User: A lone tryptophan sits among the helices of the binding site on this target, a Gp27 family phage protein from Pseudomonas.

The target sequence is: MSGLSKLYTLPESVRVDLHRRYLEQQHLTINDHLRWVVEQGYAVSRSSLQRYLAANKEEMVAAKVDQEMTKQCKEATRLRCLELAAQYYRGNDQAELLSLAERFLGWIQSAEPSRALVA

The starting minibinder, 93 residues long, is: MSEMEELLEHLKKEVILFLGILKAKYAAKLVRKNGLSDRFKRRMFRDIARAIKRRTGMPVKPSFDGDIARIEVLIEFKGKTRREIYEFNIANN

Here is the predicted structure of the unmutated complex.
């Protein structure tokens, strides 16, 4: 069947894990990945899997970058937020500085900063 | 807009810039590991630069010199401008 629909219908978590394994464990063969997919309960042919992985490698890399951003974003962003607030704040009012920091950190803790660069 | 609100909006822009540069650093690491085409690598960095520009309004210019990707940004606040140039190694390992 020319449609690779079975691989595109895998649960998102399984597809994400397959992509991570493919990108990170480059010593693994297509048969190793096939065995893993079968262990997850899904039947696909070796040739379909091979074509799927090759056709999607660029999108996998783009998605992996976004995943790493989501994973590491909050801590790195909090440190940068404090640096920027200290760099730009010119007053000597501690309550004002704390208010700025709280509003900035609140925005940082939302999903908005990381979403700004995914789309 | 108050002076504090103006500062906060600018700080948000600089955080978005920081996140875009962090994304470029991770992208460089991954393209080096995965042997991707020059066309895809350049498109990825142009897309990152475009997203930074769209979200911050800052002038952003991507460029390439062999295996070096560059993202150049002009940052302006209250009449003061600074130029930042970020470089990334995108050579295949």
């Amino acid at each position: 069947m020319s449609g690779l629909s079975k691989l595109y219908t895998l649960p998102e978590s399984v597809r994400v894990d397959l992509h991570r394994r493919y990108l990170e464990q480059q010593h693994l063969t297509i048969n190793d990945h096939l065995r893993w997919v079968v262990e997850q309960g899904y039947a696909v042919s070796r040739s379909s899997l091979q074509r799927y992985l090759a056709a999607n490698k660029e999108e996998m890399v783009a998605a992996k970058v976004d995943q790493e951003m989501t994973k590491q974003c909050k801590e790195a962003t909090r440190l940068r937020c404090l640096e920027l607030a200290a760099q730009y704040y010119r007053g000597n009012d501690q309550a004002e500085l704390l208010s700025l920091a709280e509003r900035f950190l609140g925005w940082i803790q939302s999903a908005e900063p990381s979403r700004a660069l995914v789309a | 807009m108050s002076e504090m609100e103006e500062l906060l909006e600018h700080l948000k822009k600089e955080v978005i810039l920081f996140l875009g540069i962090l994304k470029a650093k991770y992208a460089a690491k991954l393209v080096r590991k995965n042997g991707l085409s020059d066309r895809f690598k350049r498109r990825m960095f142009r897309d990152i630069a475009r997203a930074i520009k769209r979200r911050t309004g800052m002038p952003v210019k991507p460029s390439f010199d062999g295996d070096i990707a560059r993202i150049e940004v002009l940052i302006e606040f209250k009449g003061k401008t600074r130029r930042e140039i970020y470089e990334f190694n995108i050579a295949n390992n």

How do they fit together?

Expert: Every structure here is a prediction, and every change in binding is a computational model's assessment of it, with nothing measured. The binder's first helix supplies most of the interface. Its early turns meet the target's Tyr88, Phe104 and Trp107, its middle passes Ala76 and Cys73, and its later turns cover Met69, Val65 and Val61. Each design is compared with the baseline, meaning the best one so far.

User: What happens if binder Tyr26 goes to Ile?

Expert: That is predicted to improve binding greatly, and it becomes the baseline. Tyrosine lies against the target's Glu68, Met69 and Gln72 and hydrogen-bonds to Gln72. Isoleucine gives up the bond, keeps those neighbours and adds target Val65, while binder Lys33 comes to touch target Gln26. A compact, branched hydrocarbon probably fits the surface around Val65 and Met69 better than a long aromatic side chain does.

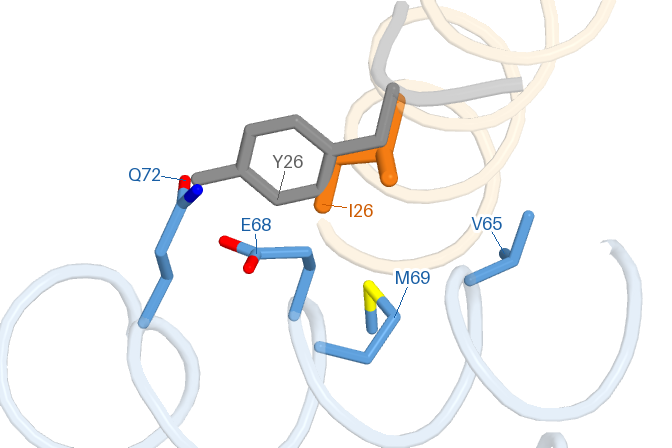
Binder Tyr26 to Ile, with the old side chain in gray, the new one in orange, and target Val65, Glu68, Met69 and Gln72 in blue. These views use one predicted model apiece and draw its polar contacts as dashes; some don't hold up in repeat predictions, and the text doesn't count them.

User: With Ile26 in place, what about binder Asn34 to Val?

Expert: It is predicted to be harmless but no advance, so the baseline stays. Asparagine hydrogen-bonds to target Gln26 and, through its backbone, to Lys57. Valine loses these bonds, stays against target Lys57 and Val61, and reaches Leu23. The added nonpolar contact may offset the lost polar ones.

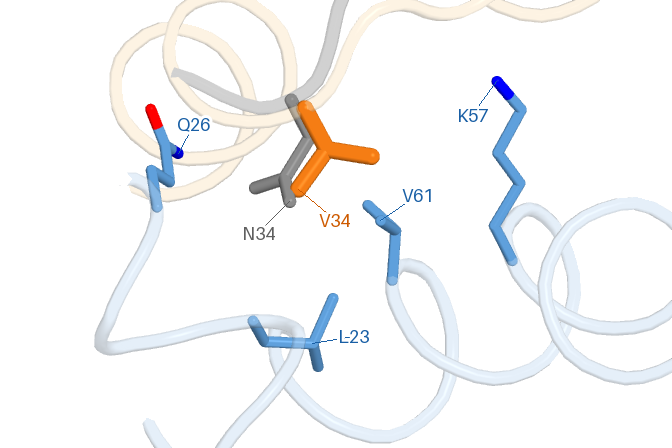
Binder Asn34 to Val, beside target Leu23, Gln26, Lys57 and Val61.

User: And Asn34 to Val together with binder Phe40 to Tyr?

Expert: The pair is predicted to impair binding and is dropped. Val34 again lacks asparagine's hydrogen bonds, and here it misses target Leu23 too. Tyr40, on the second helix, stays against target Glu58 and adds a hydrogen bond to its backbone, while binder Met44 leaves target Ala62. Since valine alone is tolerated, suspicion falls on the tyrosine or on the combination.

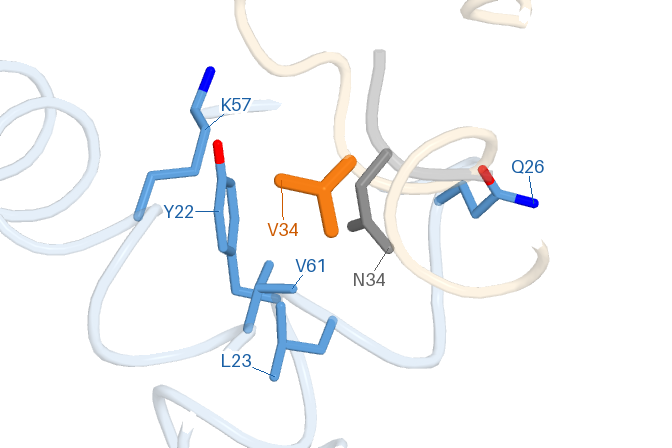
Binder Asn34 to Val in the paired design, with target Tyr22, Leu23, Gln26, Lys57 and Val61.

User: How does binder Glu14 to Leu fare?

Expert: Predicted binding is about the same, and Glu14 stays. Glutamate touches target Leu84 and Tyr88 and hydrogen-bonds to the tyrosine. Leucine retains only Leu84, and binder His10 also lets go of Tyr88. This suggests that the polar links to Tyr88 contribute little.

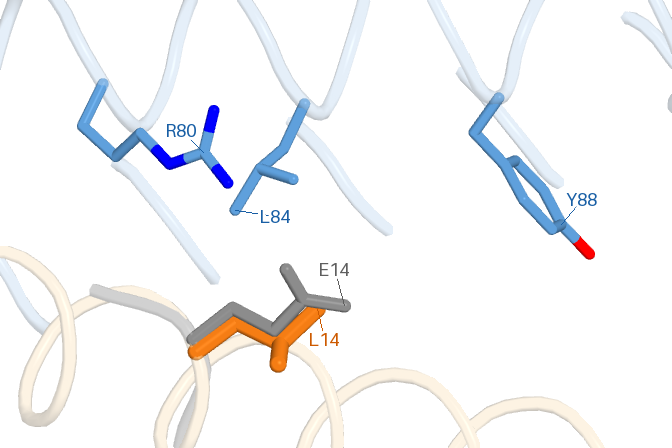
Binder Glu14 to Leu, near target Arg80, Leu84 and Tyr88.

User: What if binder Phe18 goes to Tyr and Leu36 to Phe?

Expert: Together they are predicted to be harmful, so neither is kept. Tyr18 meets target Ala76 and Arg80 as phenylalanine does, and Phe36, in the loop after the first helix, keeps leucine's partners, target Lys57 and Val61. Nearby, binder Asn34 shifts its packing from those residues to target Leu23. The loop may be crowded, or the new hydroxyl poorly accommodated, but this design cannot separate the two.

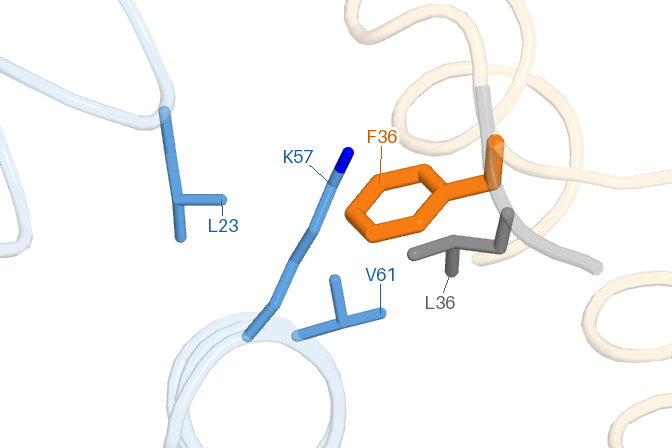
Binder Leu36 to Phe, with target Leu23, Lys57 and Val61.

User: What does reversing a charge do, with binder Lys33 to Asp?

Expert: The substitution is predicted to be neutral and is not adopted. Lysine, near the end of the first helix, rests on target Gln26, which the shorter aspartate only grazes. That contact appears to be dispensable.

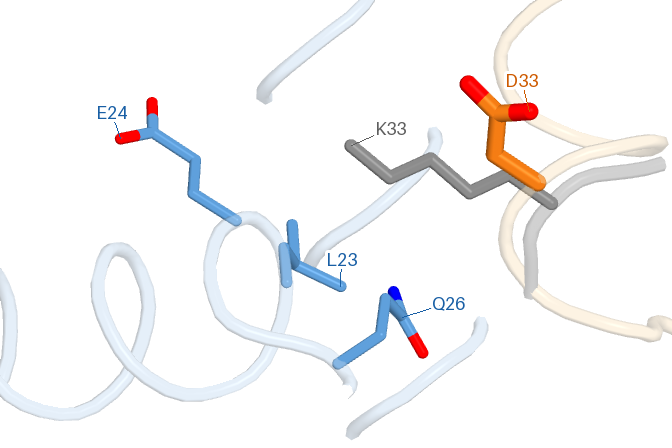
Binder Lys33 to Asp, near target Leu23, Glu24 and Gln26.

User: Suppose the binder takes Ile26 to Tyr along with Lys33 to Glu.

Expert: This design is predicted to impair binding, and the baseline holds. Tyr26 regains its hydrogen bond to target Gln72 but loses Val65, and Glu33 hardly reaches target Gln26. Tyrosine is the likelier cause, because isoleucine outperforms it as a single substitution and another acidic residue is tolerated at position 33.

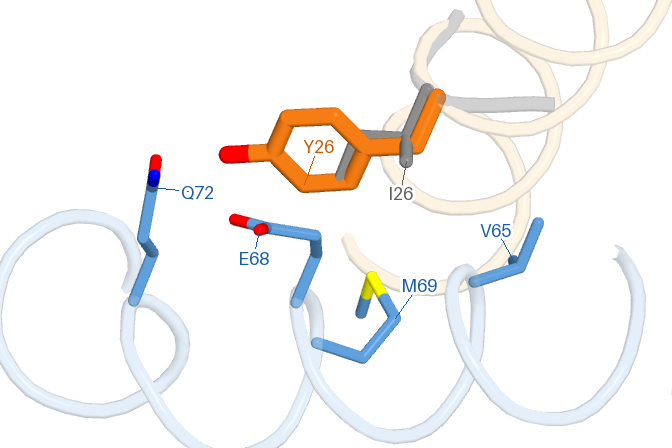
Binder Ile26 to Tyr, against target Val65, Glu68, Met69 and Gln72.

User: What about Leu36 to Asp in the binder's loop?

Expert: It is predicted to be harmless, with no gain, so Leu36 remains. Leucine's packing against target Lys57 and Val61 gives way to a salt bridge with Lys57, and binder Phe40 picks up Val61. Charge pairing and nonpolar contact seem to be a roughly even trade here.

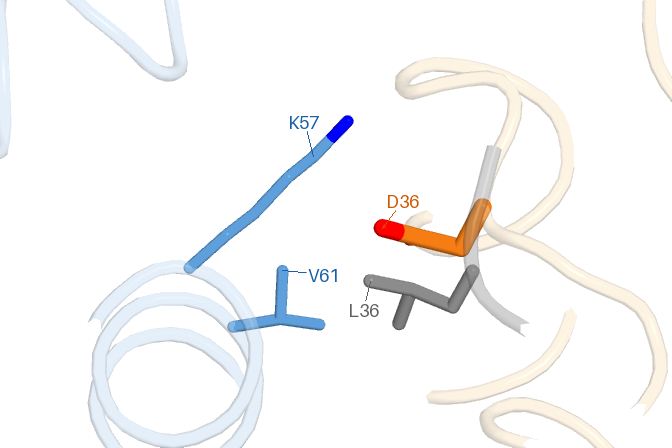
Binder Leu36 to Asp, beside target Lys57 and Val61.

User: How do binder Phe18 to Leu and Asn34 to Leu do together?

Expert: They are predicted to be harmful and are set aside. Leu18 still touches target Ala76 and Arg80, though it has no flat ring to lay along the arginine. Leu34 meets only target Leu23, giving up asparagine's links to Gln26, Lys57 and Val61. Either loss could matter, and neither substitution is isolated.

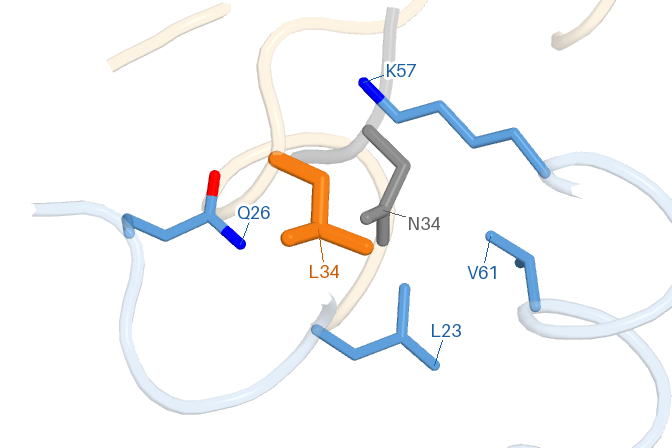
Binder Asn34 to Leu, with target Leu23, Gln26, Lys57 and Val61.

User: And binder Asn34 to Tyr alone?

Expert: Little change in binding is predicted, and the baseline keeps asparagine. Tyrosine preserves the backbone hydrogen bond to target Lys57 and lies against Leu23, Gln26 and Val61, although the bond to Gln26 goes. This end of the helix apparently has room for quite different side chains.

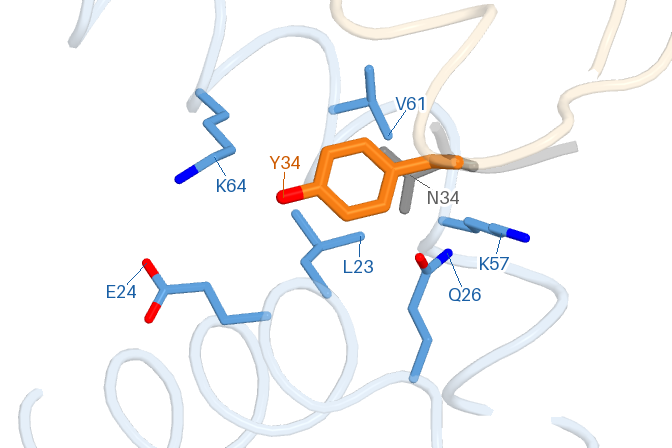
Binder Asn34 to Tyr, among target Leu23, Glu24, Gln26, Lys57, Val61 and Lys64.

User: What comes of binder Glu14 to Phe?

Expert: It too is predicted to be harmless, and it is not carried forward. The ring loses glutamate's contacts with target Leu84 and Tyr88 and merely brushes Arg80. Taken with the leucine result, this suggests that the interface depends little on position 14.

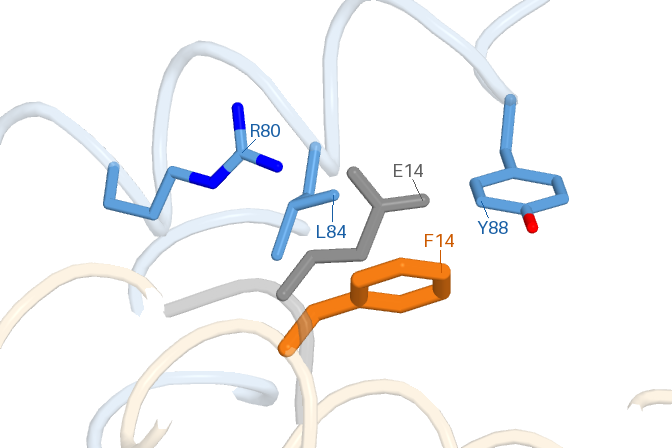
Binder Glu14 to Phe, near target Arg80, Leu84 and Tyr88.

User: On the binder's second helix, what does Ala51 to Leu do?

Expert: The predicted effect is neutral, so alanine stays. Leucine settles against target Leu117, which alanine scarcely reaches, and binder Leu19 gains target Ser114. Both lie near the target's C-terminus, where extra contact may be too peripheral to count for much.

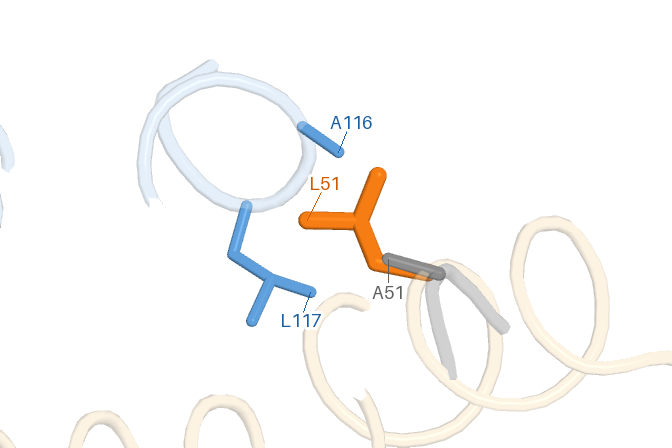
Binder Ala51 to Leu, beside target Ala116 and Leu117.

User: What about binder Met4 to Arg with Met44 to Val?

Expert: The pair is predicted to be helpful, and both join Ile26 in the new baseline. Met4, early in the first helix, touches target Glu96 and Leu100, and Met44, in the second, touches Ala62. Neither replacement keeps a lasting contact with the target. Elsewhere, binder Leu8 gains target Trp107 and binder Lys12 gains Ala111, while binder His10 and Glu14 lose their hydrogen bonds to Tyr88. The helix may seat itself a little differently, but the contacts do not clearly explain the gain, and neither substitution can be credited alone.

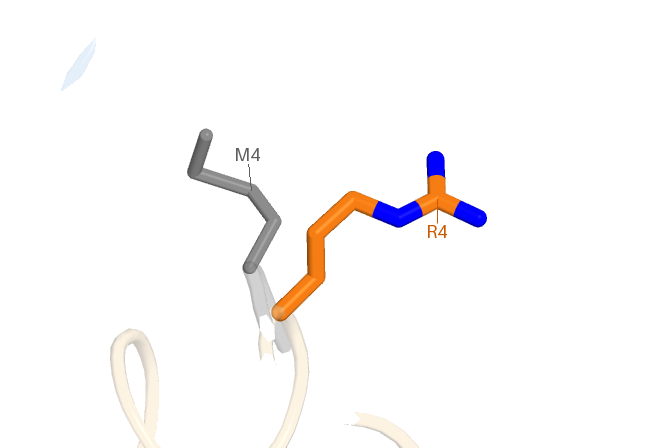
Binder Met4 to Arg, with the old binder laid onto the new pose and no target residue close enough to draw.

User: From that baseline, how does binder Phe18 to Trp fare?

Expert: It is predicted to impair binding severely, so Phe18 stays. Tryptophan has the same partners, target Ala76 and Arg80. However, binder Glu14 loses a salt bridge to Arg80, binder Leu8 and Lys12 leave target Trp107 and Ala111, and the bonds to Tyr88 return. The larger ring plausibly pushes the helix out of position without finding any new partner.

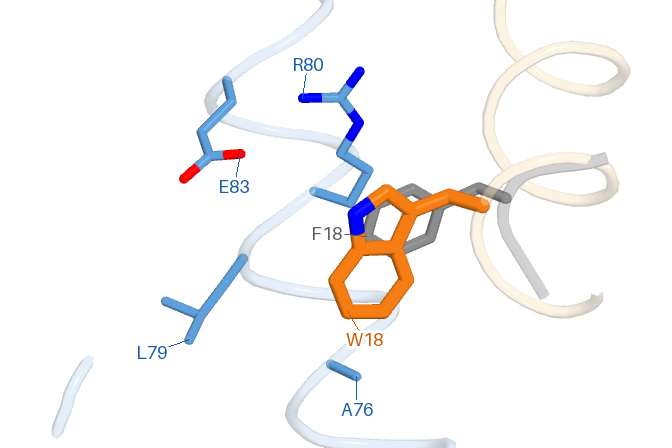
Binder Phe18 to Trp, with target Ala76, Leu79, Arg80 and Glu83.

User: And next door, binder Leu19 to Phe?

Expert: That is predicted to be very harmful and is not kept. Leucine touches target Cys73, whereas phenylalanine also reaches Met69, Thr77 and Pro113. Again the binder's Leu8 and Lys12 come away from target Trp107 and Ala111. The ring's extra neighbours probably reflect crowding in a space suited to leucine.

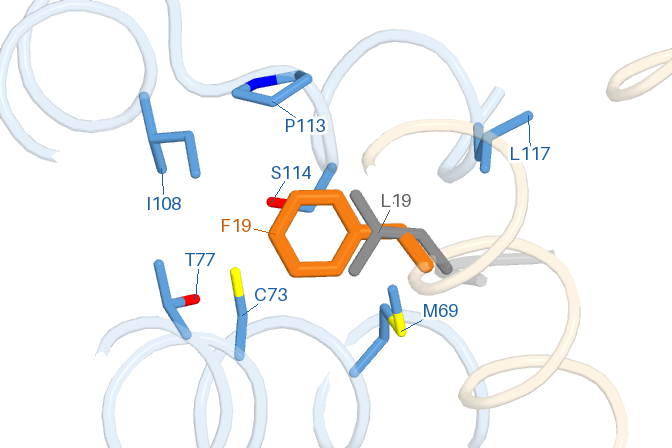
Binder Leu19 to Phe, among target Met69, Cys73, Thr77, Ile108, Pro113, Ser114 and Leu117.

User: What happens a turn further along, with binder Leu22 to Phe?

Expert: Binding is predicted to be impaired, though less sharply, and Leu22 remains. Leucine rests on target Met69, and the ring extends to Gln72, Cys73 and Ala76 as well. The same distant contacts with Trp107 and Ala111 disappear, so bulk here may also displace the helix.

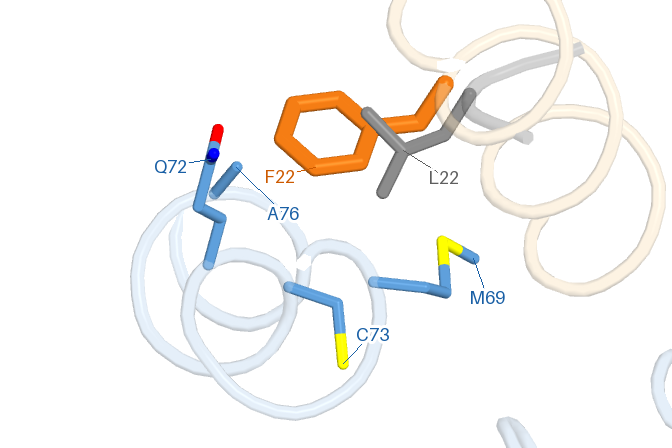
Binder Leu22 to Phe, against target Met69, Gln72, Cys73 and Ala76.

User: What if binder Leu7 to Ala accompanies Leu19 to Phe?

Expert: The combination is predicted to impair binding greatly, leaving the baseline unchanged. Alanine loses leucine's contact with target Tyr88. Phe19 meets target Met69 and Ile108 besides Cys73, and binder Lys12 loses target Ala111. Phe19 is very unfavorable alone, so it likely accounts for much of this. Shortening position 7 does not rescue it, and that substitution's own effect is unknown.

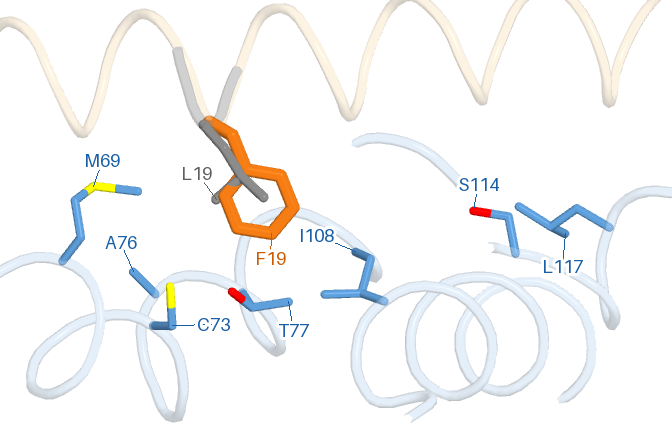
Binder Leu19 to Phe in the paired design, with target Met69, Cys73, Ala76, Thr77, Ile108, Ser114 and Leu117.

User: Which design comes out best overall?

Expert: The one carrying Tyr26 to Ile, Met4 to Arg and Met44 to Val. It is predicted to bind far better than the start, and its interface is modelled with confidence.

Its sequence is: MSEREELLEHLKKEVILFLGILKAKIAAKLVRKNGLSDRFKRRVFRDIARAIKRRTGMPVKPSFDGDIARIEVLIEFKGKTRREIYEFNIANN

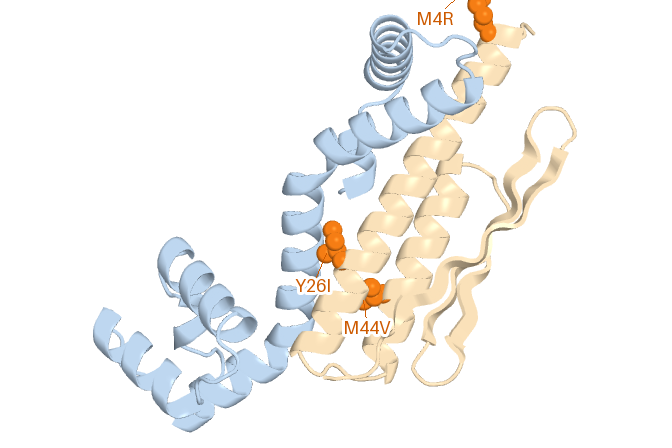
The whole final complex, with the target in pale blue, the binder in pale orange, and the substituted Arg4, Ile26 and Val44 side chains as orange spheres.

User: So what does this target want from a binder?

Expert: The predictions favor a long helix with a closely fitting, mostly nonpolar face. The clearest preference is at binder position 26, for a compact, branched isoleucine against target Val65 and Met69. In the middle of the helix, they favor Phe18 against target Ala76 and Arg80, Leu19 against Cys73, and Leu22 against Met69. Arg4 and Val44 are favored as a pair, despite making no steady contact.

Other binder residues support the modelled interface, though their alternatives are untested. Leu8, Leu11 and Val15 cover the target's patch of Leu84, Phe104, Trp107 and Ile108, while binder Lys23 forms a salt bridge with target Asp66. Binder positions 14, 33, 34, 36 and 51 accept the single substitutions tried without benefit, although the paired designs involving 33, 34 or 36 fare worse.

Above all, the predictions argue against extra aromatic bulk on the central face: tryptophan at 18, phenylalanine at 19 or 22, and tyrosine at 26. There they favor a side chain that fits the space, even when a larger one offers more neighbours or an extra hydrogen bond.